The target is UDP-glucose 4-epimerase from Bacteroidota.

Target sequence: MKRVDATDKAKNLIQQLKEKHGDLMFYQAGGCCEGTQPQCFRKGEFYLRYKDVCIGTIEDIEFWVDKDLFEYWKHAHFELDVIDAIGAGGFSLEVPLGKTFKVNYRIFTQDEINLLDEVKLNT

Starting nanobody, numbered sequentially along the chain: QVQLVESGGGLVQAEGSLRLSCLVSGDIGTIYFMGWYRQAPGKQREFVARISNKDDTLYADSVRGRFTISKDNSKKTLYLQMGSLQPEDTAVYYCRLGSYGDYWGQGTQVTVSS

This is the structural model for those sequences.
């Protein structure tokens, strides 16, 4: 059971960003009340912290999450989506395109929890 | 506390050049990104350019090829070299930092006359 996936809109934007920027990474920082948005960078532009969590890949791009955010959302599925808005992305690669990545959360069922993929830790 | 102080704004004729500076002071931990936004009268604030601590750059299409972002880590200073300025570049330019916090300067006015 994958922990992260993407809508077709998000996959299309990812392909555009890959063509323009090469290898990518996603990072979602911890913050108050889901106030942070996922950010997309060139691979290596953002330095991961100790025990940050890779919850899976989208189009072969690793999706990293702050360790404390993961503890809060570890039983949720992350659906990466895109909206047409200036969001909290700040310096994210989609910002100049007038786009903002976002996550739609869904809590896993008990059966899904028993089948979840293992995560990778930054050590 | 964190302070961002922009300077170098002013009045310039079309096709002219300006260099903006942003001095960063205070205890902000690791700075991952530094950049510029701008806001013209009656418009939303828009992204201009940013640079990572690995010197990877990103530009808005409207300024690509005309503006150059750079930084001097030893001076904790961000620069924006603006060339081939046009009246539509008239705006208040804001310095912004991206770390685990989010910080904005007070802005500096750039006015490009025709």

All structures here are computer models, and every effect on binding is predicted from them rather than measured.

## Round 1: position 32

Aspartate in place of the binder's Tyr32, in CDR1, gives a better predicted binder. The tyrosine lies against the target's Phe46 and Tyr47. Aspartate keeps the Phe46 contact and forms a salt bridge with target Arg49. Meanwhile, binder Tyr100 leaves Arg49 to hydrogen-bond with the backbone of target Ala29 and Gln37, and binder Ser99 bonds to target Gln39. Either the charge pairing or this CDR3 rearrangement could explain the gain. The design becomes the running best.

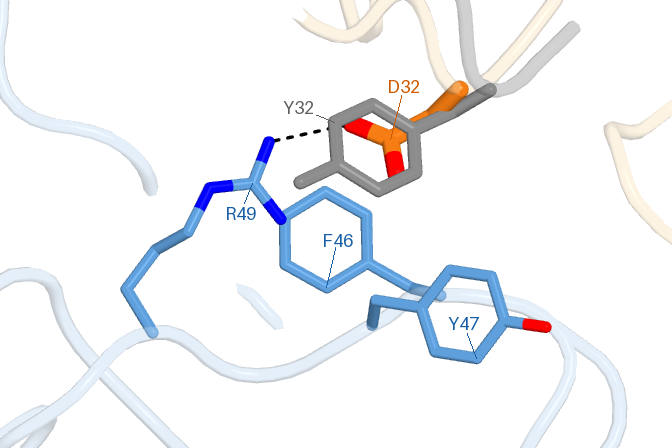
Aspartate in place of Tyr32, with the old side chain gray, the new one orange and target Phe46, Tyr47 and Arg49 blue. Throughout, dashed lines are the polar contacts of just the one model drawn; the text follows the consensus of the predictions, so the two can differ.

## Round 2: positions 98 and 100

With isoleucine in place of Gly98 and histidine in place of Tyr100, both in CDR3, predicted binding is far weaker. Isoleucine presses on target Phe91, which glycine only grazes. Histidine bonds to target Arg49 instead of the Ala29 and Gln37 backbone, and binder Ser99 loses its hydrogen bond. The loop's lost polar contacts may be the cost, but neither edit can be blamed alone. Both are dropped.

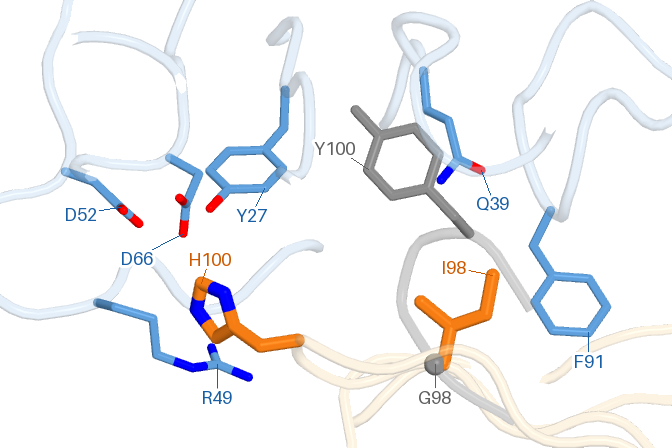
Isoleucine at 98 and histidine at 100 near target Gln39, Arg49 and Phe91, with the old binder laid onto the new pose.

## Round 3: position 98

Tyrosine in place of Gly98 makes the modelled interface deteriorate sharply. The ring reaches target Phe46 and Phe91, but the pose shifts, and binder Ser99 and Tyr100 lose their hydrogen bonds to target Gln39 and Ala29. The extra bulk seems to conflict with the loop's current arrangement. Glycine stays.

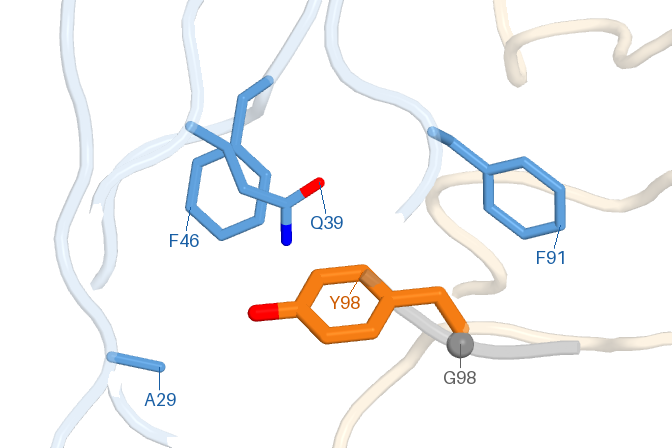
Tyrosine in place of Gly98, with target Ala29, Gln39, Phe46 and Phe91.

## Round 4: positions 99 and 100

Glycine in place of Ser99 and phenylalanine in place of Tyr100 yield a much poorer predicted binder. Position 99 loses steady contact with the target. Phenylalanine, lacking tyrosine's hydroxyl, makes none of its hydrogen bonds and merely brushes target Gly30, Arg49 and Asp66. Together the edits appear to loosen the CDR3 tip, and they are discarded.

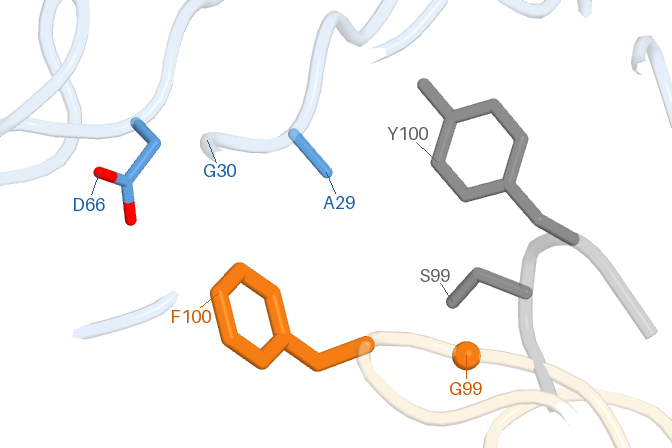
Glycine at 99 and phenylalanine at 100 near target Ala29, Gly30 and Asp66, with the old binder laid onto the new pose.

## Round 5: position 33

When serine stands in place of Phe33 in CDR1, predicted binding is much weaker. The phenylalanine fits against target Phe41, Glu45 and Phe91, whereas serine reaches only Phe91. Binder Asp32 also loses its salt bridge, and binder Arg50 its bond to the Phe91 backbone. The large ring probably both fills this aromatic patch and steadies its neighbours, so Phe33 remains.

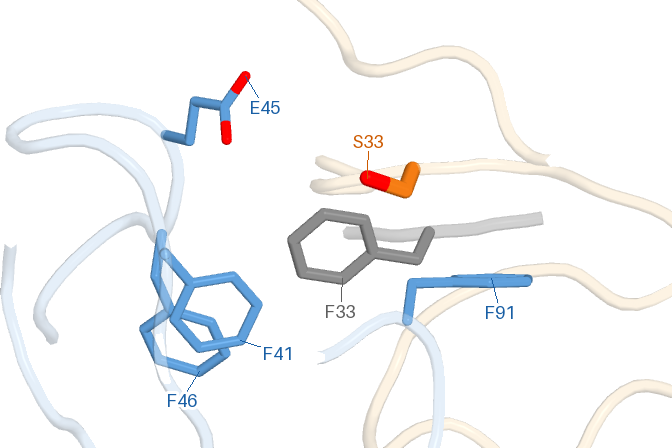
Serine in place of Phe33, with target Phe41, Glu45, Phe46 and Phe91.

## Round 6: positions 59 and 99

Phenylalanine in place of Tyr59 and tyrosine in place of Ser99 leave predicted binding essentially unchanged. Either ring at 59, in CDR2, only skims target Pro96. Tyr99 bonds to the backbone of target Tyr27 and Ala29, but binder Tyr100 gives up its own backbone partners and turns to Tyr27. This looks like an even exchange, and the running best stands.

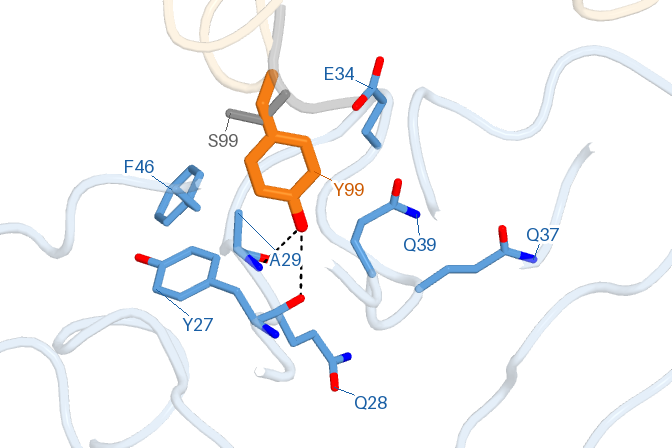
Tyrosine in place of Ser99, with target Tyr27, Ala29, Gln39 and Phe46.

## Round 7: positions 32 and 99

Tyrosine in place of Asp32, with alanine in place of Ser99, gives about the same predicted binding. The restored tyrosine trades the salt bridge with target Arg49 for contact and a backbone hydrogen bond with target Tyr47. Alanine rests on target Phe46 instead of bonding to Gln39. The salt bridge thus appears replaceable, at least alongside Ala99. Neither edit is kept.

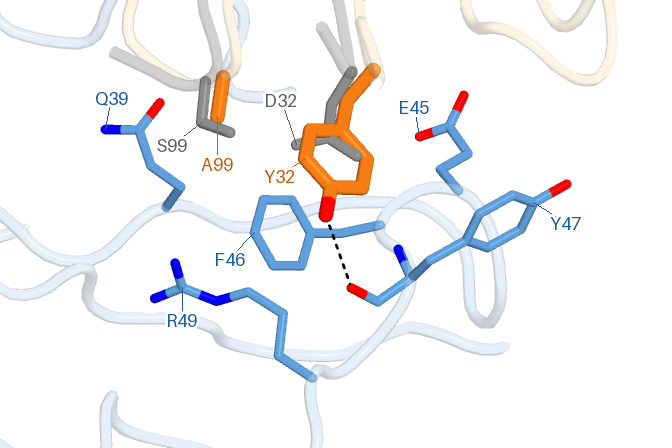
Tyrosine at 32 and alanine at 99, with target Gln39, Phe46, Tyr47 and Arg49.

## Round 8: position 54

Phenylalanine in place of Lys54, in CDR2, makes a poorer predicted binder. Lysine lies along target Gly44 and Tyr47 and hydrogen-bonds to the Gly44 backbone. Phenylalanine touches Glu45 and Tyr47 but has no side-chain donor, a likely drawback beside this polar loop. Lysine is retained.

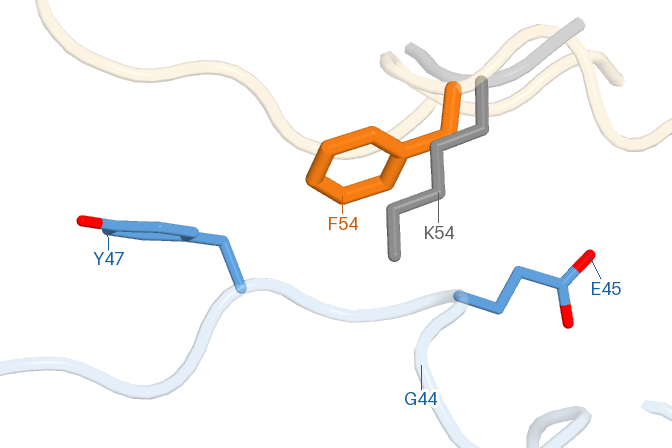
Phenylalanine in place of Lys54, with target Gly44, Glu45 and Tyr47.

## Round 9: position 33

With proline in place of Phe33, the modelled interface deteriorates. Proline still meets target Phe41 and Phe91, and exchanges Glu45 for Phe46, but binder Asp32 loses its hold on target Phe46 and Arg49. Proline costs less than serine did, perhaps because it preserves more nonpolar contact. The running best keeps phenylalanine.

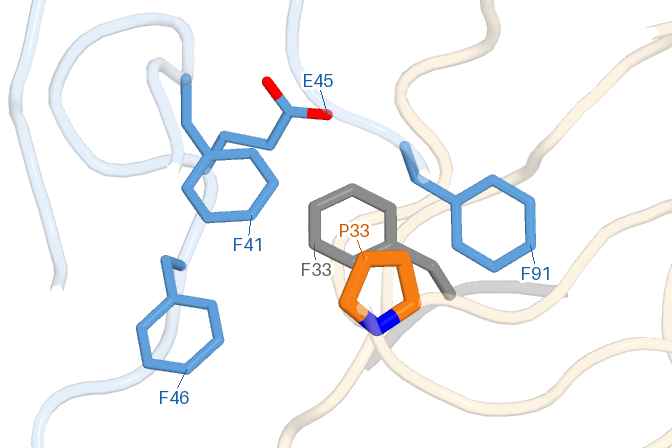
Proline in place of Phe33, with target Phe41, Glu45, Phe46 and Phe91.

## Round 10: positions 100 and 102

Arginine in place of Tyr100 and tyrosine in place of Asp102, both in CDR3, make predicted binding stronger. Arginine leaves the tyrosine's site around target Ala29 and Gln37 to pair with Asp52 and bond to the Tyr47 backbone, despite the like charge of nearby Arg49. Tyr102 lightly meets target Glu34 and Gly35, where aspartate had no steady contact. Binder Asp32 loses its salt bridge, while binder Tyr37 and Arg96 gain contacts with target Gly89. The edits share the credit, and both enter the running best.

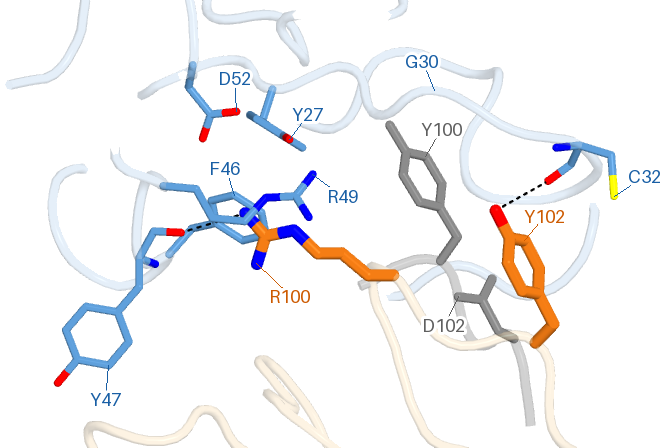
Arginine at 100 and tyrosine at 102 near target Phe46, Tyr47, Arg49 and Asp52, with the old binder laid onto the new pose.

## Round 11: position 98

Tyrosine in place of Gly98, now on the new running best, improves the modelled interface. The ring again meets target Phe46 and Phe91, and this time also hydrogen-bonds to Gln39. Binder Asp32 regains its salt bridge, and binder Tyr102 settles against target Glu34. The same edit was very costly in round 3, so the changes at 100 and 102 probably let the loop accommodate it. Tyr98 is carried forward.

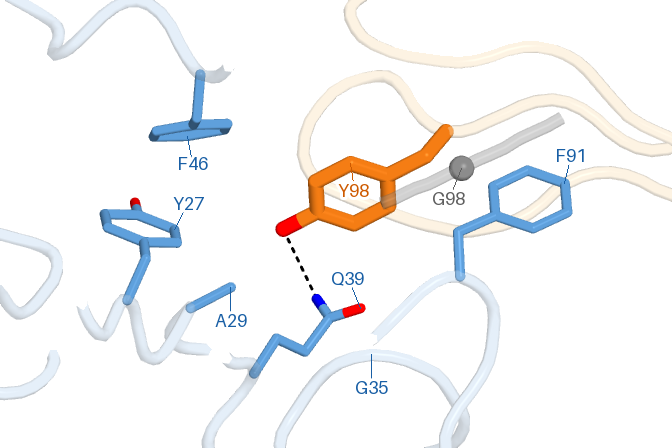
Tyrosine in place of Gly98, with target Gln39, Phe46 and Phe91.

## Round 12: positions 30 and 96

Predicted binding is weaker with aspartate in place of Thr30 in CDR1 and serine in place of Arg96 in CDR3. Asp30 bonds through its backbone to target Arg49, which threonine scarcely reaches. Serine still touches target Phe91 but cannot reproduce arginine's salt bridge to Glu34. That loss is a plausible cause, though the pair does not isolate it. Both edits are set aside.

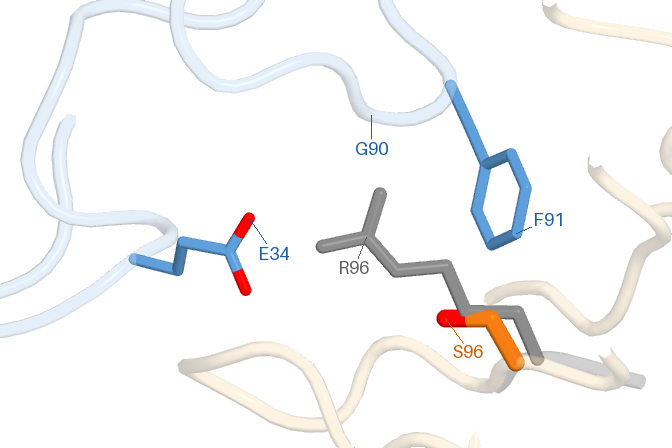
Serine in place of Arg96, with target Glu34, Gly90 and Phe91.

## Round 13: position 35

Threonine in place of the binder's Gly35, in CDR1, produces a far poorer predicted binder. Threonine contacts target Phe91 more closely than glycine does, but the binder's framework residues Tyr37 and Phe47 both lose touch with that ring. Glycine apparently leaves the room Phe91 needs to sit against the framework, and it stays.

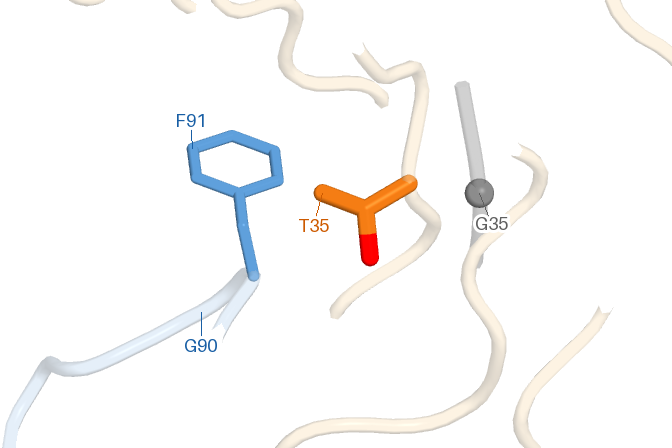
Threonine in place of binder Gly35, with target Gly90 and Phe91.

## Round 14: position 100

Tyrosine in place of Arg100 makes little difference to predicted binding. In the running best, arginine bonds to target Tyr27 and forms salt bridges with Asp52 and Asp66. Tyrosine gives these up but hydrogen-bonds to target Arg49 without charge repulsion, which may compensate. The result suggests that Tyr102 mattered in round 10. Arginine is kept.

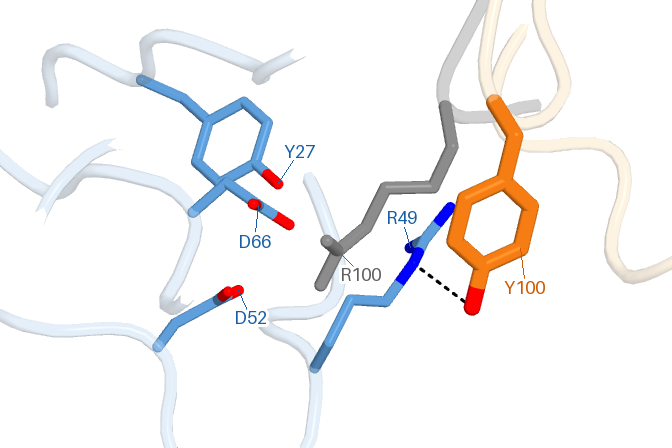
Tyrosine in place of Arg100, with target Tyr27, Arg49, Asp52 and Asp66.

## Round 15: position 50

The modelled interface deteriorates severely with histidine in place of Arg50, in CDR2. Although close to the target's positive Arg42, the arginine pairs with Glu45 and bonds to the Phe91 backbone. Histidine retains only contact with Phe91, and binder Phe47, Lys54 and Leu58 each lose a partner. It seems too short and too weakly charged to link these sites, and is not adopted.

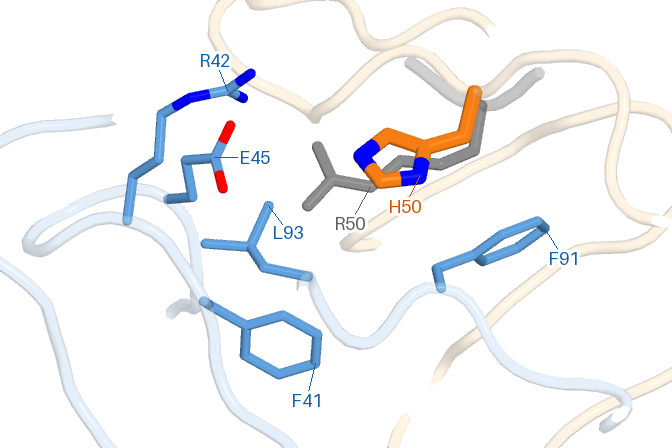
Histidine in place of Arg50, with target Arg42, Glu45, Phe91 and Leu93.

## Round 16: position 96

Tyrosine in place of Arg96 gives weaker predicted binding. Contact with target Phe91 survives, but the Glu34 salt bridge disappears and binder Tyr102 parts from target Gln39. Read with the serine of round 12, this suggests that the position needs positive charge more than bulk. Arg96 remains.

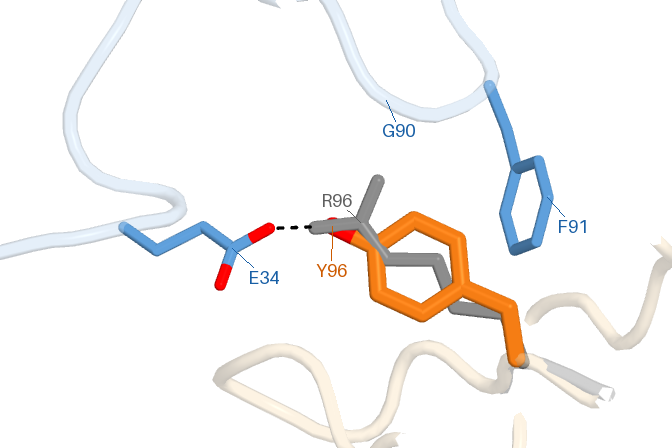
Tyrosine in place of Arg96, with target Glu34, Gly90 and Phe91.

## What the predictions favor

The best design overall comes from round 11 and carries Asp32, Tyr98, Arg100 and Tyr102. It is a far better predicted binder than the starting nanobody, and its interface is modelled with confidence.

Final sequence: QVQLVESGGGLVQAEGSLRLSCLVSGDIGTIDFMGWYRQAPGKQREFVARISNKDDTLYADSVRGRFTISKDNSKKTLYLQMGSLQPEDTAVYYCRLYSRGYYWGQGTQVTVSS

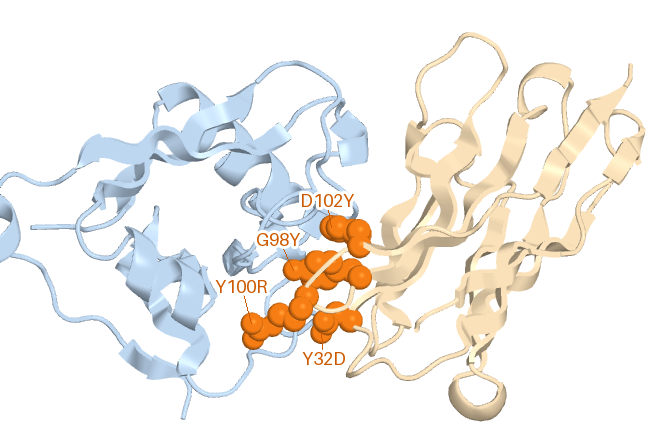
The final complex, with the target pale blue, the binder pale orange and the side chains that differ from the start as orange spheres.

The predictions favor surrounding target Phe91 with aromatic rings: binder Phe33, Tyr37, Phe47, Tyr98 and Tyr102, with Gly35 leaving space. Tyr98 and Tyr102 also hydrogen-bond to target Gln39, though a large residue at 98 helps only after the edits at 100 and 102.

Around this core, the models prefer long, positive binder side chains: Arg50 for target Glu45 and the Phe91 backbone, Arg96 for Glu34, and Lys54 for the Gly44 backbone. Binder positions near target Arg49 are more tolerant, with arginine or tyrosine serving at 100, and aspartate at 32 replaceable by tyrosine alongside Ala99.

The edits to avoid, on these predictions, are shrinking binder Phe33, enlarging binder Gly35, and trading the charged side chains at 50, 54 or 96 for rings that touch the target but lose its polar partners.